# An antibody against a nucleotidyl transferase domain

The target was a polymerase nucleotidyl transferase domain-containing protein, or possibly just one domain of it. The site we looked at lay along a helix, a nearby strand and the adjoining loops, where exposed hydrophobic side chains sat among acidic ones.

Target sequence: MRPSEVLEKNREAIREATKRFNAANPRVFGSVARGEDRPDSDLDILVDALPGTTLFDLGGLLEELTDIMRGTEIHLLTPGDFPERVRVKVLQEAKPV

The binder was an antibody Fv, with a heavy chain (HC) and a light chain (LC). Numbering ran sequentially along each chain, and binder residues carry their chain labels here.

Starting design: VH: EVQLVESGGGLVQPGGSLRLSCAASGYTGSFNLINWVRQAPGKGLEWVGRINLNSGSTQYSGKFKGRFTISADTSKNTAYLQMNSLRAEDTAVYYCARLEFFRGLTLGVWGQGTLVTVSS VL: DIQMTQSPSSLSASVGDRVTITCRSSQSLLYSNGVNVLEWYQQKPGKAPKLLIYKASNLQSGVPSRFSGSGSGTDFTLTISSLQPEDFATYYCFQNKDDLLTFGQGTKVEIK

Predicted starting complex, target first:
């Protein structure tokens, strides 16, 4: 199953988990956002940290998303996890969950 | 498999400077966070700070006064610890360790450590 | 910063003894989801630390079942139910709740 199909089945679950772990604005980027994903592609998820969000929050979110979407490799990042030169491009290509 | 190798330790005079390296290999996917942890002879572990190897963002322990600077070379997947104005109490084994997001937030991968000796 | 205090600082024990090490944090390590952000590490001389216990009570893969962790909030315990020769080491508690990582001062377990 392609990550784009896994995304479609789990959009609400991703939004709910994001809120529960003190994050916001879940988006996808990479091959899924470009419509180029293959069955072995990763699902790249971008979130915004809220005031007071910790690394433990983000680690917990990653763990839960991995459990929800078992069989698909999940990459979770924030805008601050990209080099400045790449960040703009990622933000422009990102699409809401 | 993620591996970490520290280098750059050695003997240095008080007031001197030294730069340590932590070369990371292997893939992690999410967040690429390298921590520096030191241990003086016969003493406990002390967190110095960390860096995101992809963005260059840093965090430091509140115990440090800015004599130490953490940086990265993203093209080499390598973190650095620049130590200036070294004192005898900075004598320690310096480890790098990667934060792992598996089953919480753990220091799951450690290098072998590199010894810094500041002779008085 | 959250301060971590271990007790005792050192102990002497014989093979087969039950060993208990405590860790107290200056602030609660209980997270909003009911998880304690506390870990235990083992360190042998000349080696890097090794993870034993995560989330206060969960045994890391490959760690013998004689190790267990308990406690919540500010008071935590590492127990070795029957000390083995390879368990003579220094043990550290560790917190990562506030992104400012801190270790306890360590507990050295020595052969009697």

All the structures were modelled, and every verdict on binding was a prediction scored from those models, with nothing measured.

In the starting model, HC CDR3 and the LC loops gathered around the target's Leu55 and Phe56, while HC CDR1 and CDR2 reached the stretch from His75 to Asp81. A script chose the mutations, and each trial was built on the running best and compared with it.

## The heavy chain at Leu55 and His75

Trial 1 changed HC leucine 105 to tyrosine, and the variant was predicted to bind more weakly. From CDR3, the leucine had rested against both Leu55 and Phe56 of the target. Tyrosine kept only Phe56, which suggested that a flat ring fitted this spot less well than a branched aliphatic side chain.

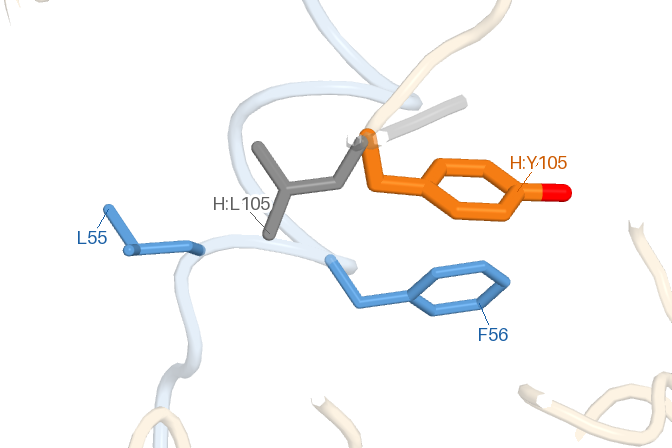
HC leucine 105 to tyrosine beside target Leu55 and Phe56, with the old side chain gray, the new one orange and target residues blue. Only one of the repeated predictions is pictured each time, with dashes for its possible hydrogen bonds; the text counts only contacts that most of the models share.

Trial 2, HC arginine 50 to glycine in CDR2, also ranked lower. The arginine had only grazed target Leu55, and glycine made no lasting contact. So small a loss hardly explained the result, though the long, charged side chain may have helped support the surrounding loops.

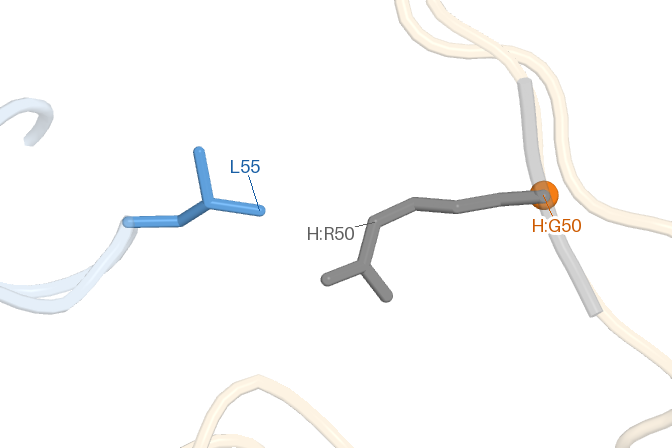
HC arginine 50 to glycine, near target Leu55.

In trial 3, HC leucine 105 went to tryptophan, and the modelled interaction got weaker. Tryptophan lay against target Leu55 and Gly59 and hydrogen-bonded to the Leu55 backbone, but it gave up Phe56. Each aromatic replacement had thus lost one of leucine's partners, so bridging Leu55 and Phe56 seemed to matter more than added bulk.

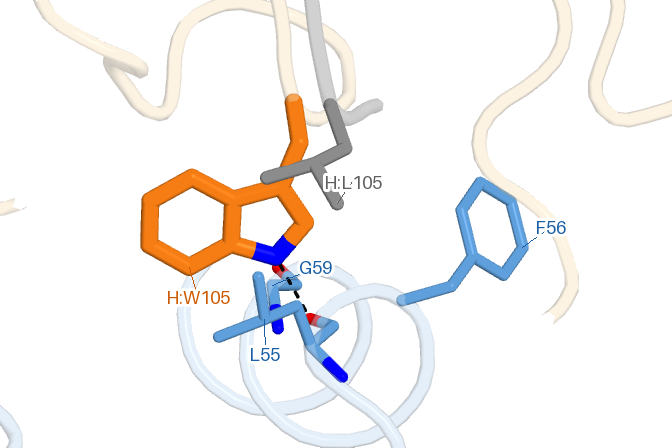
HC leucine 105 to tryptophan, with target Leu55, Phe56 and Gly59.

Trial 4 took HC tyrosine 27 to phenylalanine, and the ranking hardly moved. Removing the hydroxyl from this CDR1 residue ended its hydrogen bond to target His75 and left it without a steady partner. That bond apparently contributed little, as is common where water can take over. The starting design remained the running best.

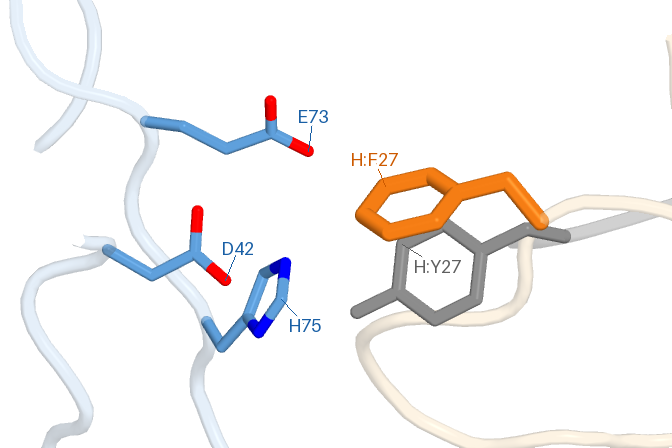
HC tyrosine 27 to phenylalanine, with target Asp42, Glu73 and His75.

## Around LC CDR1, HC CDR2 and the Glu63 edge

Trial 5 combined HC arginine 103 to lysine with LC asparagine 33 to phenylalanine, and the pair scored about level with the running best. In HC CDR3, lysine brushed target Glu63 just as arginine had. In LC CDR1, phenylalanine settled against target Arg20 and Phe21, where asparagine had only skimmed Phe21. The mutations might each have been neutral, or they might have cancelled out.

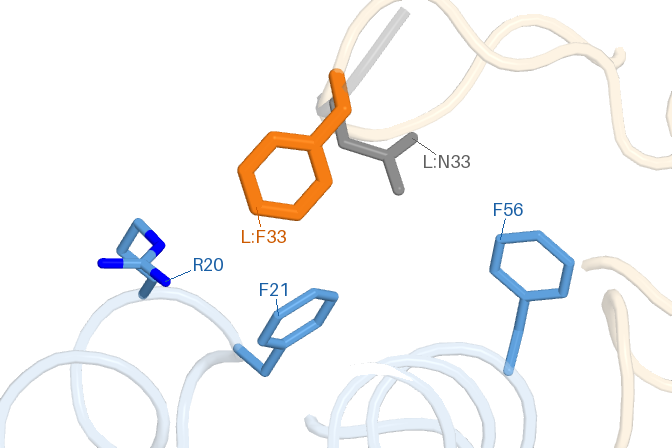
LC asparagine 33 to phenylalanine, with target Arg20, Phe21 and Phe56.

With LC leucine 38 to valine, in trial 6, predicted binding was essentially unchanged. Neither side chain at this CDR1 position engaged the target, and the smaller hydrophobic residue seemed to be tolerated.

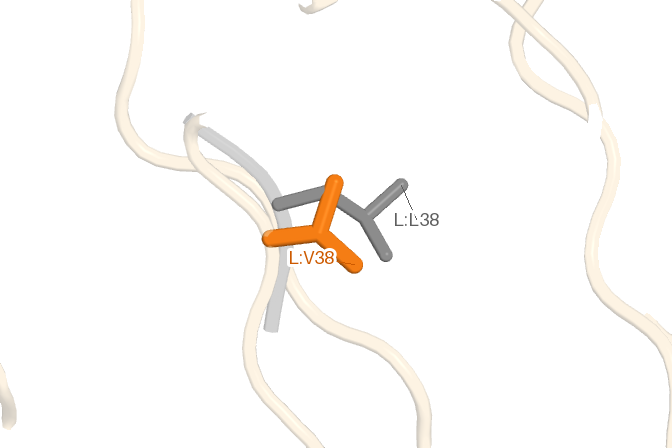
LC leucine 38 to valine, with no target residue near enough to draw.

Trial 7 made LC asparagine 33 to phenylalanine on its own, and again the rank held steady. The ring met target Arg20 and Phe21 as before. An aromatic group can pair well with both kinds of side chain, but covering this patch brought no evident gain.

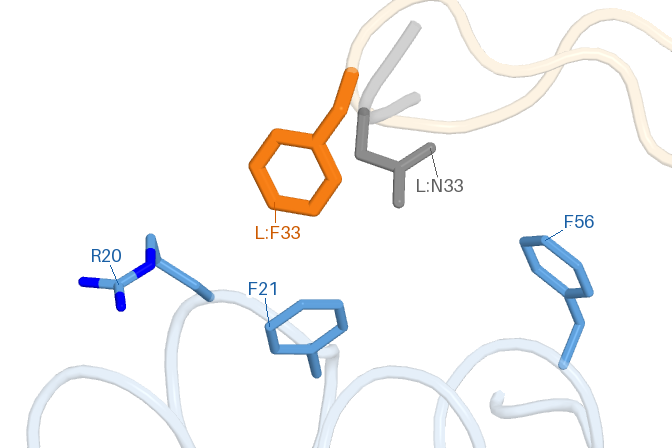
The single mutation LC asparagine 33 to phenylalanine, beside target Arg20, Phe21 and Phe56.

Trial 8 changed HC arginine 50 to glutamate, and the design ranked far lower. Arginine's light touch on target Leu55 gave way to a complex that could not be modelled reliably, so there were no new contacts to interpret. Reversing the charge may have been costly against a site bearing Asp57, Glu63 and Asp81. The glycine result was also consistent with a role for the positive charge, or for arginine's shape.

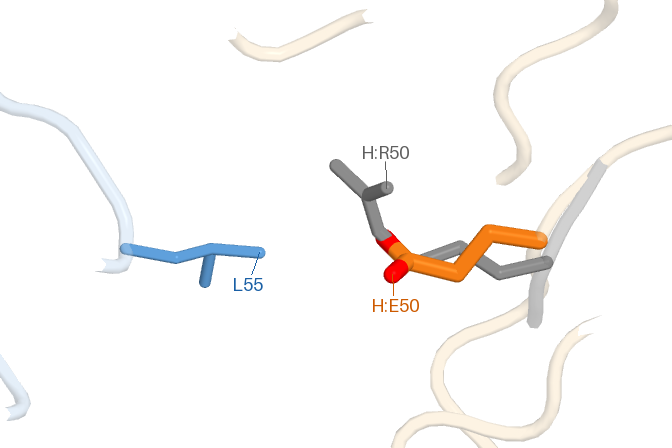
HC arginine 50 to glutamate near target Leu55, with the variant superimposed on the earlier design's pose.

LC tyrosine 31 to lysine, in trial 9, was predicted to bind much more weakly. This CDR1 tyrosine had packed against target Phe56 and Asp57 while hydrogen-bonding to Thr54 and Asp57. The lysine variant had no trustworthy pose. A positive charge near Asp57 might look attractive, but it apparently could not stand in for a rigid ring with a polar tip.

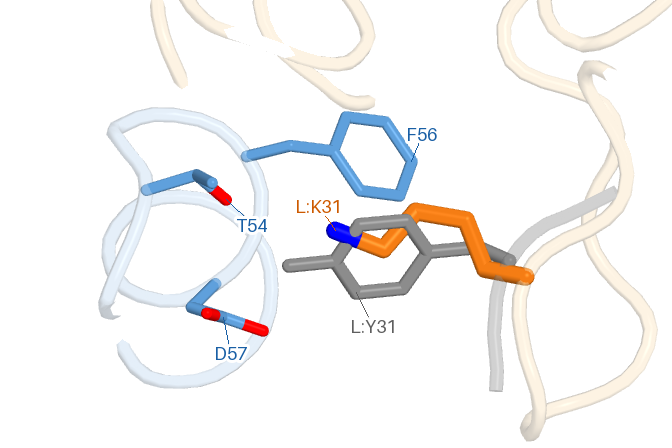
LC tyrosine 31 to lysine, overlaid on the earlier design's pose, with target Thr54, Phe56 and Asp57.

Trial 10 isolated HC arginine 103 to lysine, which made little difference to the score. Both basic side chains only brushed target Glu63, although nearby HC Phe101 picked up target Leu62. Each half of trial 5 had now come out neutral, and we still carried the starting design forward.

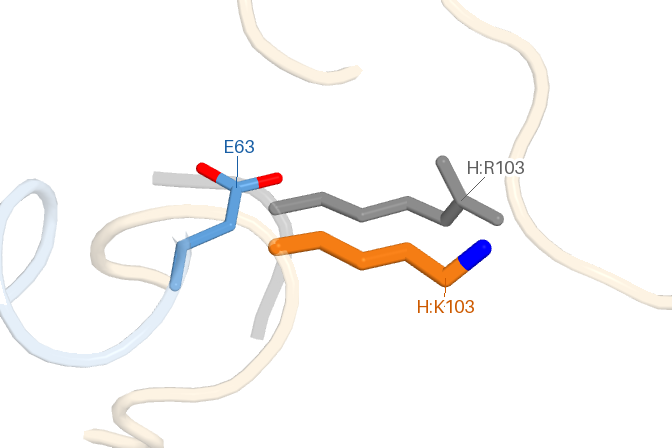
HC arginine 103 to lysine, beside target Glu63.

## The CDR3 loops and their neighbours

In trial 11, LC lysine 97 to leucine was predicted to bind more tightly, and it became the running best. Old and new side chains alike made only glancing contact with target Thr54, so the changes lay elsewhere. HC Phe101 gained target Leu62 and LC Tyr31 gained target Phe21. Meanwhile, LC Tyr31 lost its hydrogen bond to Thr54 and LC Val35 left Phe56. The leucine may have acted indirectly, by altering how LC CDR3 sat among the other loops.

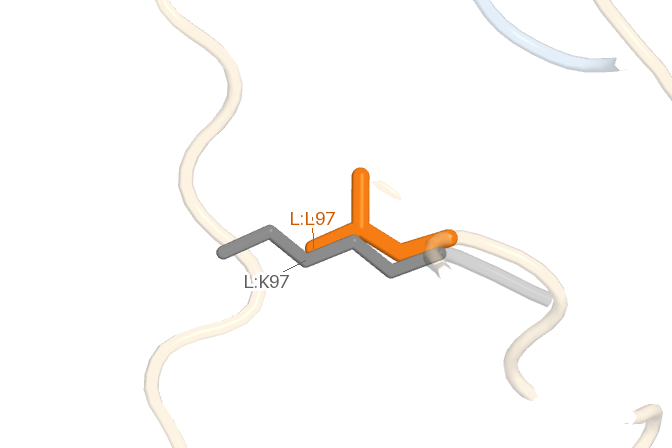
LC lysine 97 to leucine, with no target residue close enough to be shown.

Trial 12, HC glycine 104 to aspartate, was inferior by the score. The glycine backbone had hydrogen-bonded to target Glu63, whereas aspartate held no steady contact. HC Phe102 gained target Leu62 and Thr66, but HC Arg50 slipped off Leu55. Plausibly, aspartate brought an unwelcome negative charge toward Glu63, or CDR3 needed glycine's backbone freedom. The mutation was dropped.

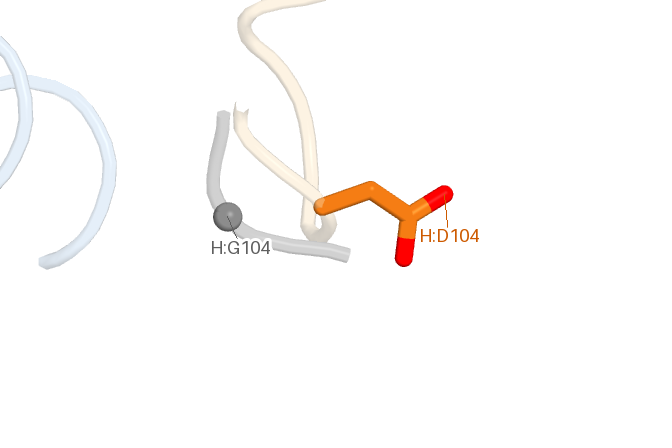
HC glycine 104 to aspartate, with the old binder laid onto the new pose and no target residue within drawing range.

Trial 13 changed LC asparagine 96 to isoleucine, and the modelled interaction got stronger, making this the new running best. Asparagine had skimmed target Phe56 and isoleucine skimmed Leu55, while HC Arg50 lost its packing on Leu55. Those contacts did not account for the gain. A nonpolar side chain may simply have suited the edge of this hydrophobic patch better than an amide, which is costly to strip of water.

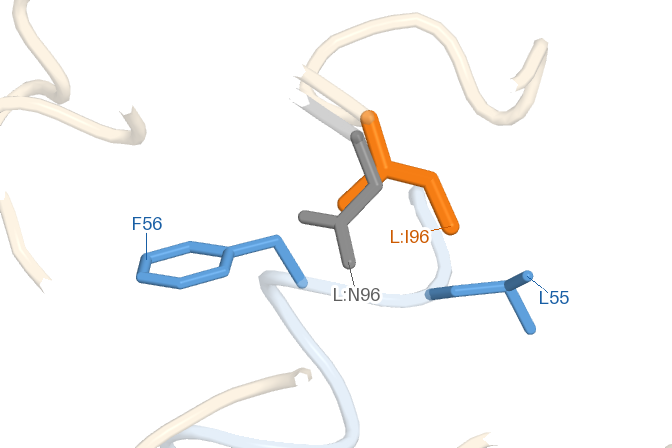
LC asparagine 96 to isoleucine, beside target Leu55 and Phe56.

Trial 14 paired LC tyrosine 31 to phenylalanine with LC leucine 97 to valine, and the variant ranked lower. Phenylalanine stayed on target Phe56 and Asp57 and added Thr54, but it lost Phe21 and the hydrogen bond to Asp57. Valine grazed Thr54 as leucine had, and LC Val35 returned to Phe56. The missing hydroxyl was a reasonable suspect, although this trial could not separate it from the shorter side chain at LC position 97. Neither mutation was kept.

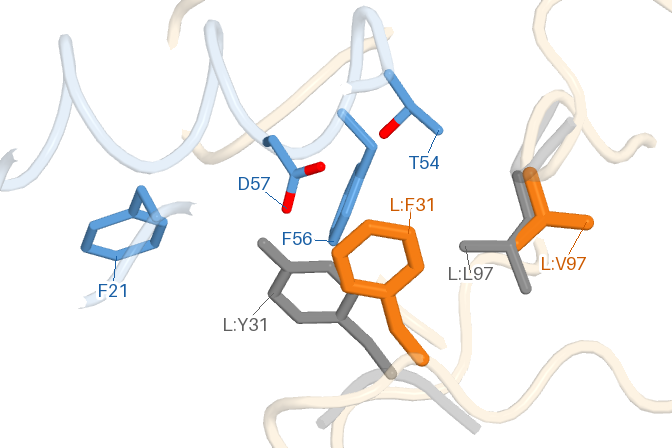
LC tyrosine 31 to phenylalanine and LC leucine 97 to valine, with target Phe21, Thr54, Phe56 and Asp57.

## The His75 strand and the Thr54–Phe56 patch

HC glycine 29 to phenylalanine, in trial 15, left predicted binding about where it was. In CDR1, glycine had barely reached target His75, whereas the new ring lay against His75, Leu77 and the target's own Phe29. As in trial 7, more aromatic contact did not by itself lift the rank, and the running best stayed as it was.

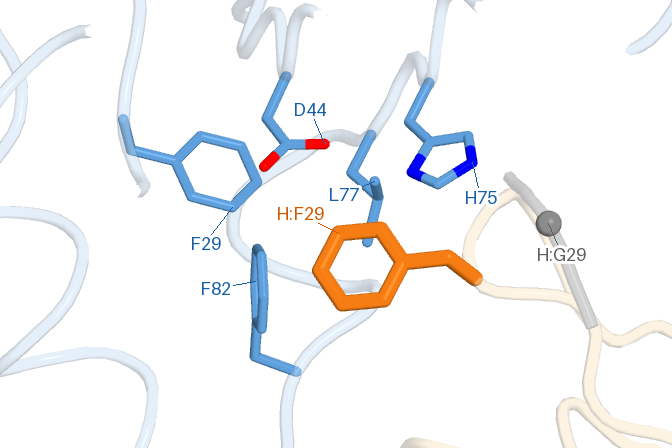
HC glycine 29 to phenylalanine, with the old binder laid onto the new pose and target Phe29, Asp44, His75, Leu77 and Phe82 drawn.

Trial 16 brought together HC arginine 50 to tryptophan and LC aspartate 99 to alanine, and the modelled interaction became far weaker. Tryptophan lost even arginine's faint contact with target Leu55. The CDR3 aspartate had packed against Thr54 and Leu55 and hydrogen-bonded to the Leu55 backbone, while alanine only grazed Leu55. LC Tyr31 also came away from Phe21. Alanine's methyl group cannot accept a hydrogen bond, but HC position 50 had already proved sensitive, so either mutation could have been responsible.

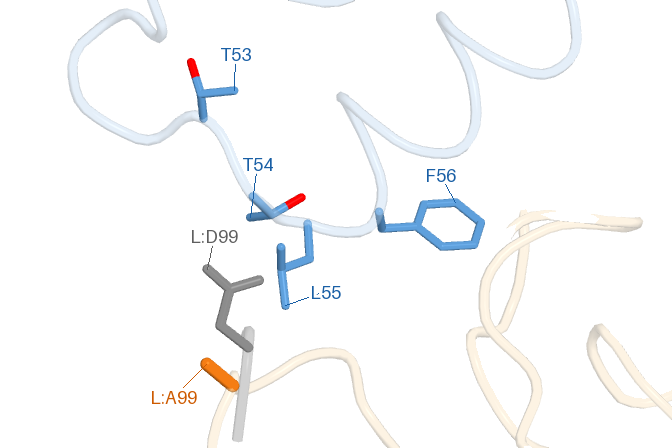
LC aspartate 99 to alanine, with target Thr53, Thr54, Leu55 and Phe56.

Trial 17 changed LC isoleucine 96 to alanine and LC aspartate 99 to proline, and this pair was far inferior by the score. Neither new residue kept steady contact with the target. Isoleucine's touch on Leu55 disappeared, along with aspartate's packing and its bond to the Leu55 backbone. Proline may also have distorted the loop. Both variants lacking LC Asp99 had fared very poorly, which pointed to its importance, although it was never changed alone.

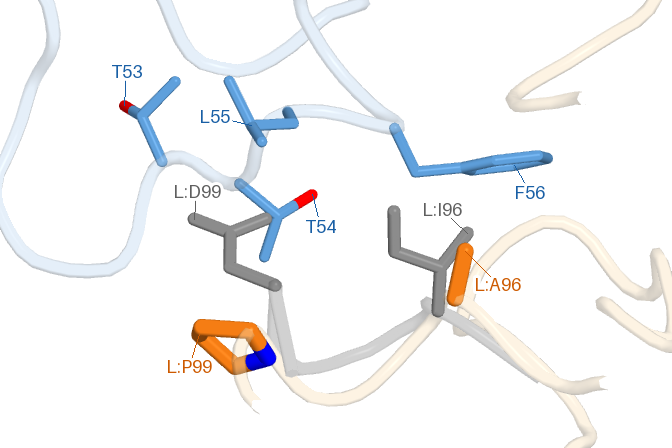
LC isoleucine 96 to alanine and LC aspartate 99 to proline, with target Thr53, Thr54, Leu55 and Phe56.

In trial 18, HC glycine 29 to phenylalanine together with LC valine 37 to alanine ranked higher and became the running best. The phenylalanine packed on target His75, which glycine had only brushed. In LC CDR1, alanine kept valine's contact with target Phe56. Elsewhere, LC Ile96 now packed on Phe56 and HC Arg50 on Leu55, so the smaller side chain may have let this patch seat more closely. Because the phenylalanine alone had been neutral, the gain probably involved the alanine, but whether it needed both mutations remained untested.

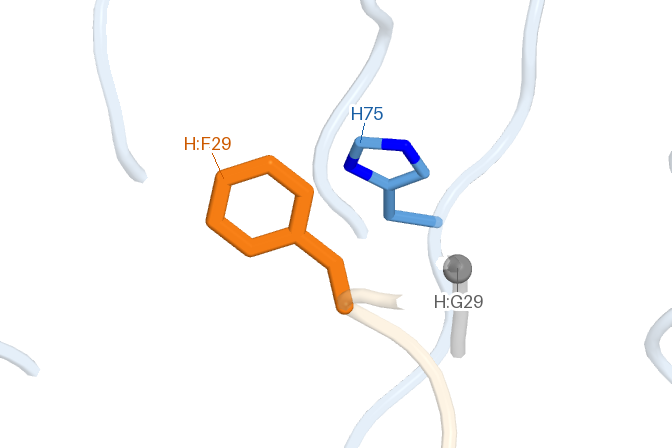
HC glycine 29 to phenylalanine, beside target His75.

## The interface as a whole

The design from trial 18 was the overall best. It carried HC glycine 29 to phenylalanine, LC valine 37 to alanine, LC asparagine 96 to isoleucine and LC lysine 97 to leucine. It ranked far above the start, and its interface was modelled with confidence.

Final design: VH: EVQLVESGGGLVQPGGSLRLSCAASGYTFSFNLINWVRQAPGKGLEWVGRINLNSGSTQYSGKFKGRFTISADTSKNTAYLQMNSLRAEDTAVYYCARLEFFRGLTLGVWGQGTLVTVSS VL: DIQMTQSPSSLSASVGDRVTITCRSSQSLLYSNGVNALEWYQQKPGKAPKLLIYKASNLQSGVPSRFSGSGSGTDFTLTISSLQPEDFATYYCFQILDDLLTFGQGTKVEIK

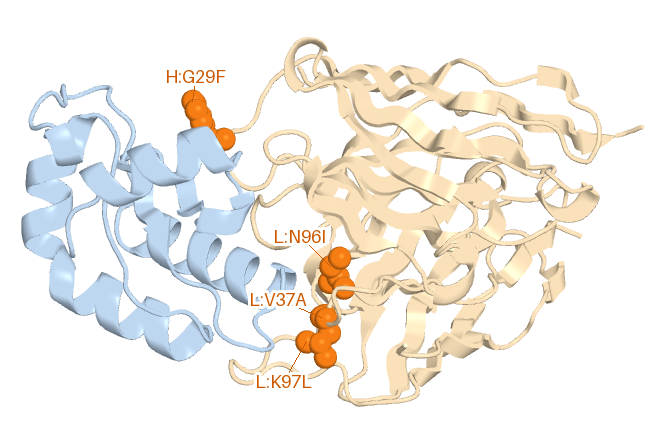
The whole final complex, with the target pale blue, the binder pale orange and the side chains that differ from the start as orange spheres.

So what did this target want? The predictions favored a close, mostly nonpolar fit around its Leu55 and Phe56. That meant leucine at HC 105 to span both, isoleucine at LC 96 and leucine just behind the interface at LC 97. A small residue at LC 37 was favored when accompanied by HC Phe29.

Around that core, the higher-ranked designs kept a ring with a hydroxyl at LC Tyr31 for target Phe56 and Asp57, a hydrogen-bond acceptor at LC Asp99 for the Leu55 backbone, arginine at HC 50 and glycine at HC 104.

Other contacts persisted without being tested. HC Phe31 covered target Leu58, Leu76, Leu77 and Asp81, HC Leu33 met Leu55, and HC Phe101 lay on Gly59. HC Ser30 and HC Asn52 hydrogen-bonded to the Leu76 backbone and Asp81, respectively, and LC Lys55 formed a salt bridge with Glu63.

Added aromatic contact near target Phe21 or His75 earned little on its own. The predictions argued against large rings at HC 105, acidic residues at HC 50 or HC 104, lysine at LC 31 and, less conclusively, any change that gave up LC Asp99's hold on the target backbone.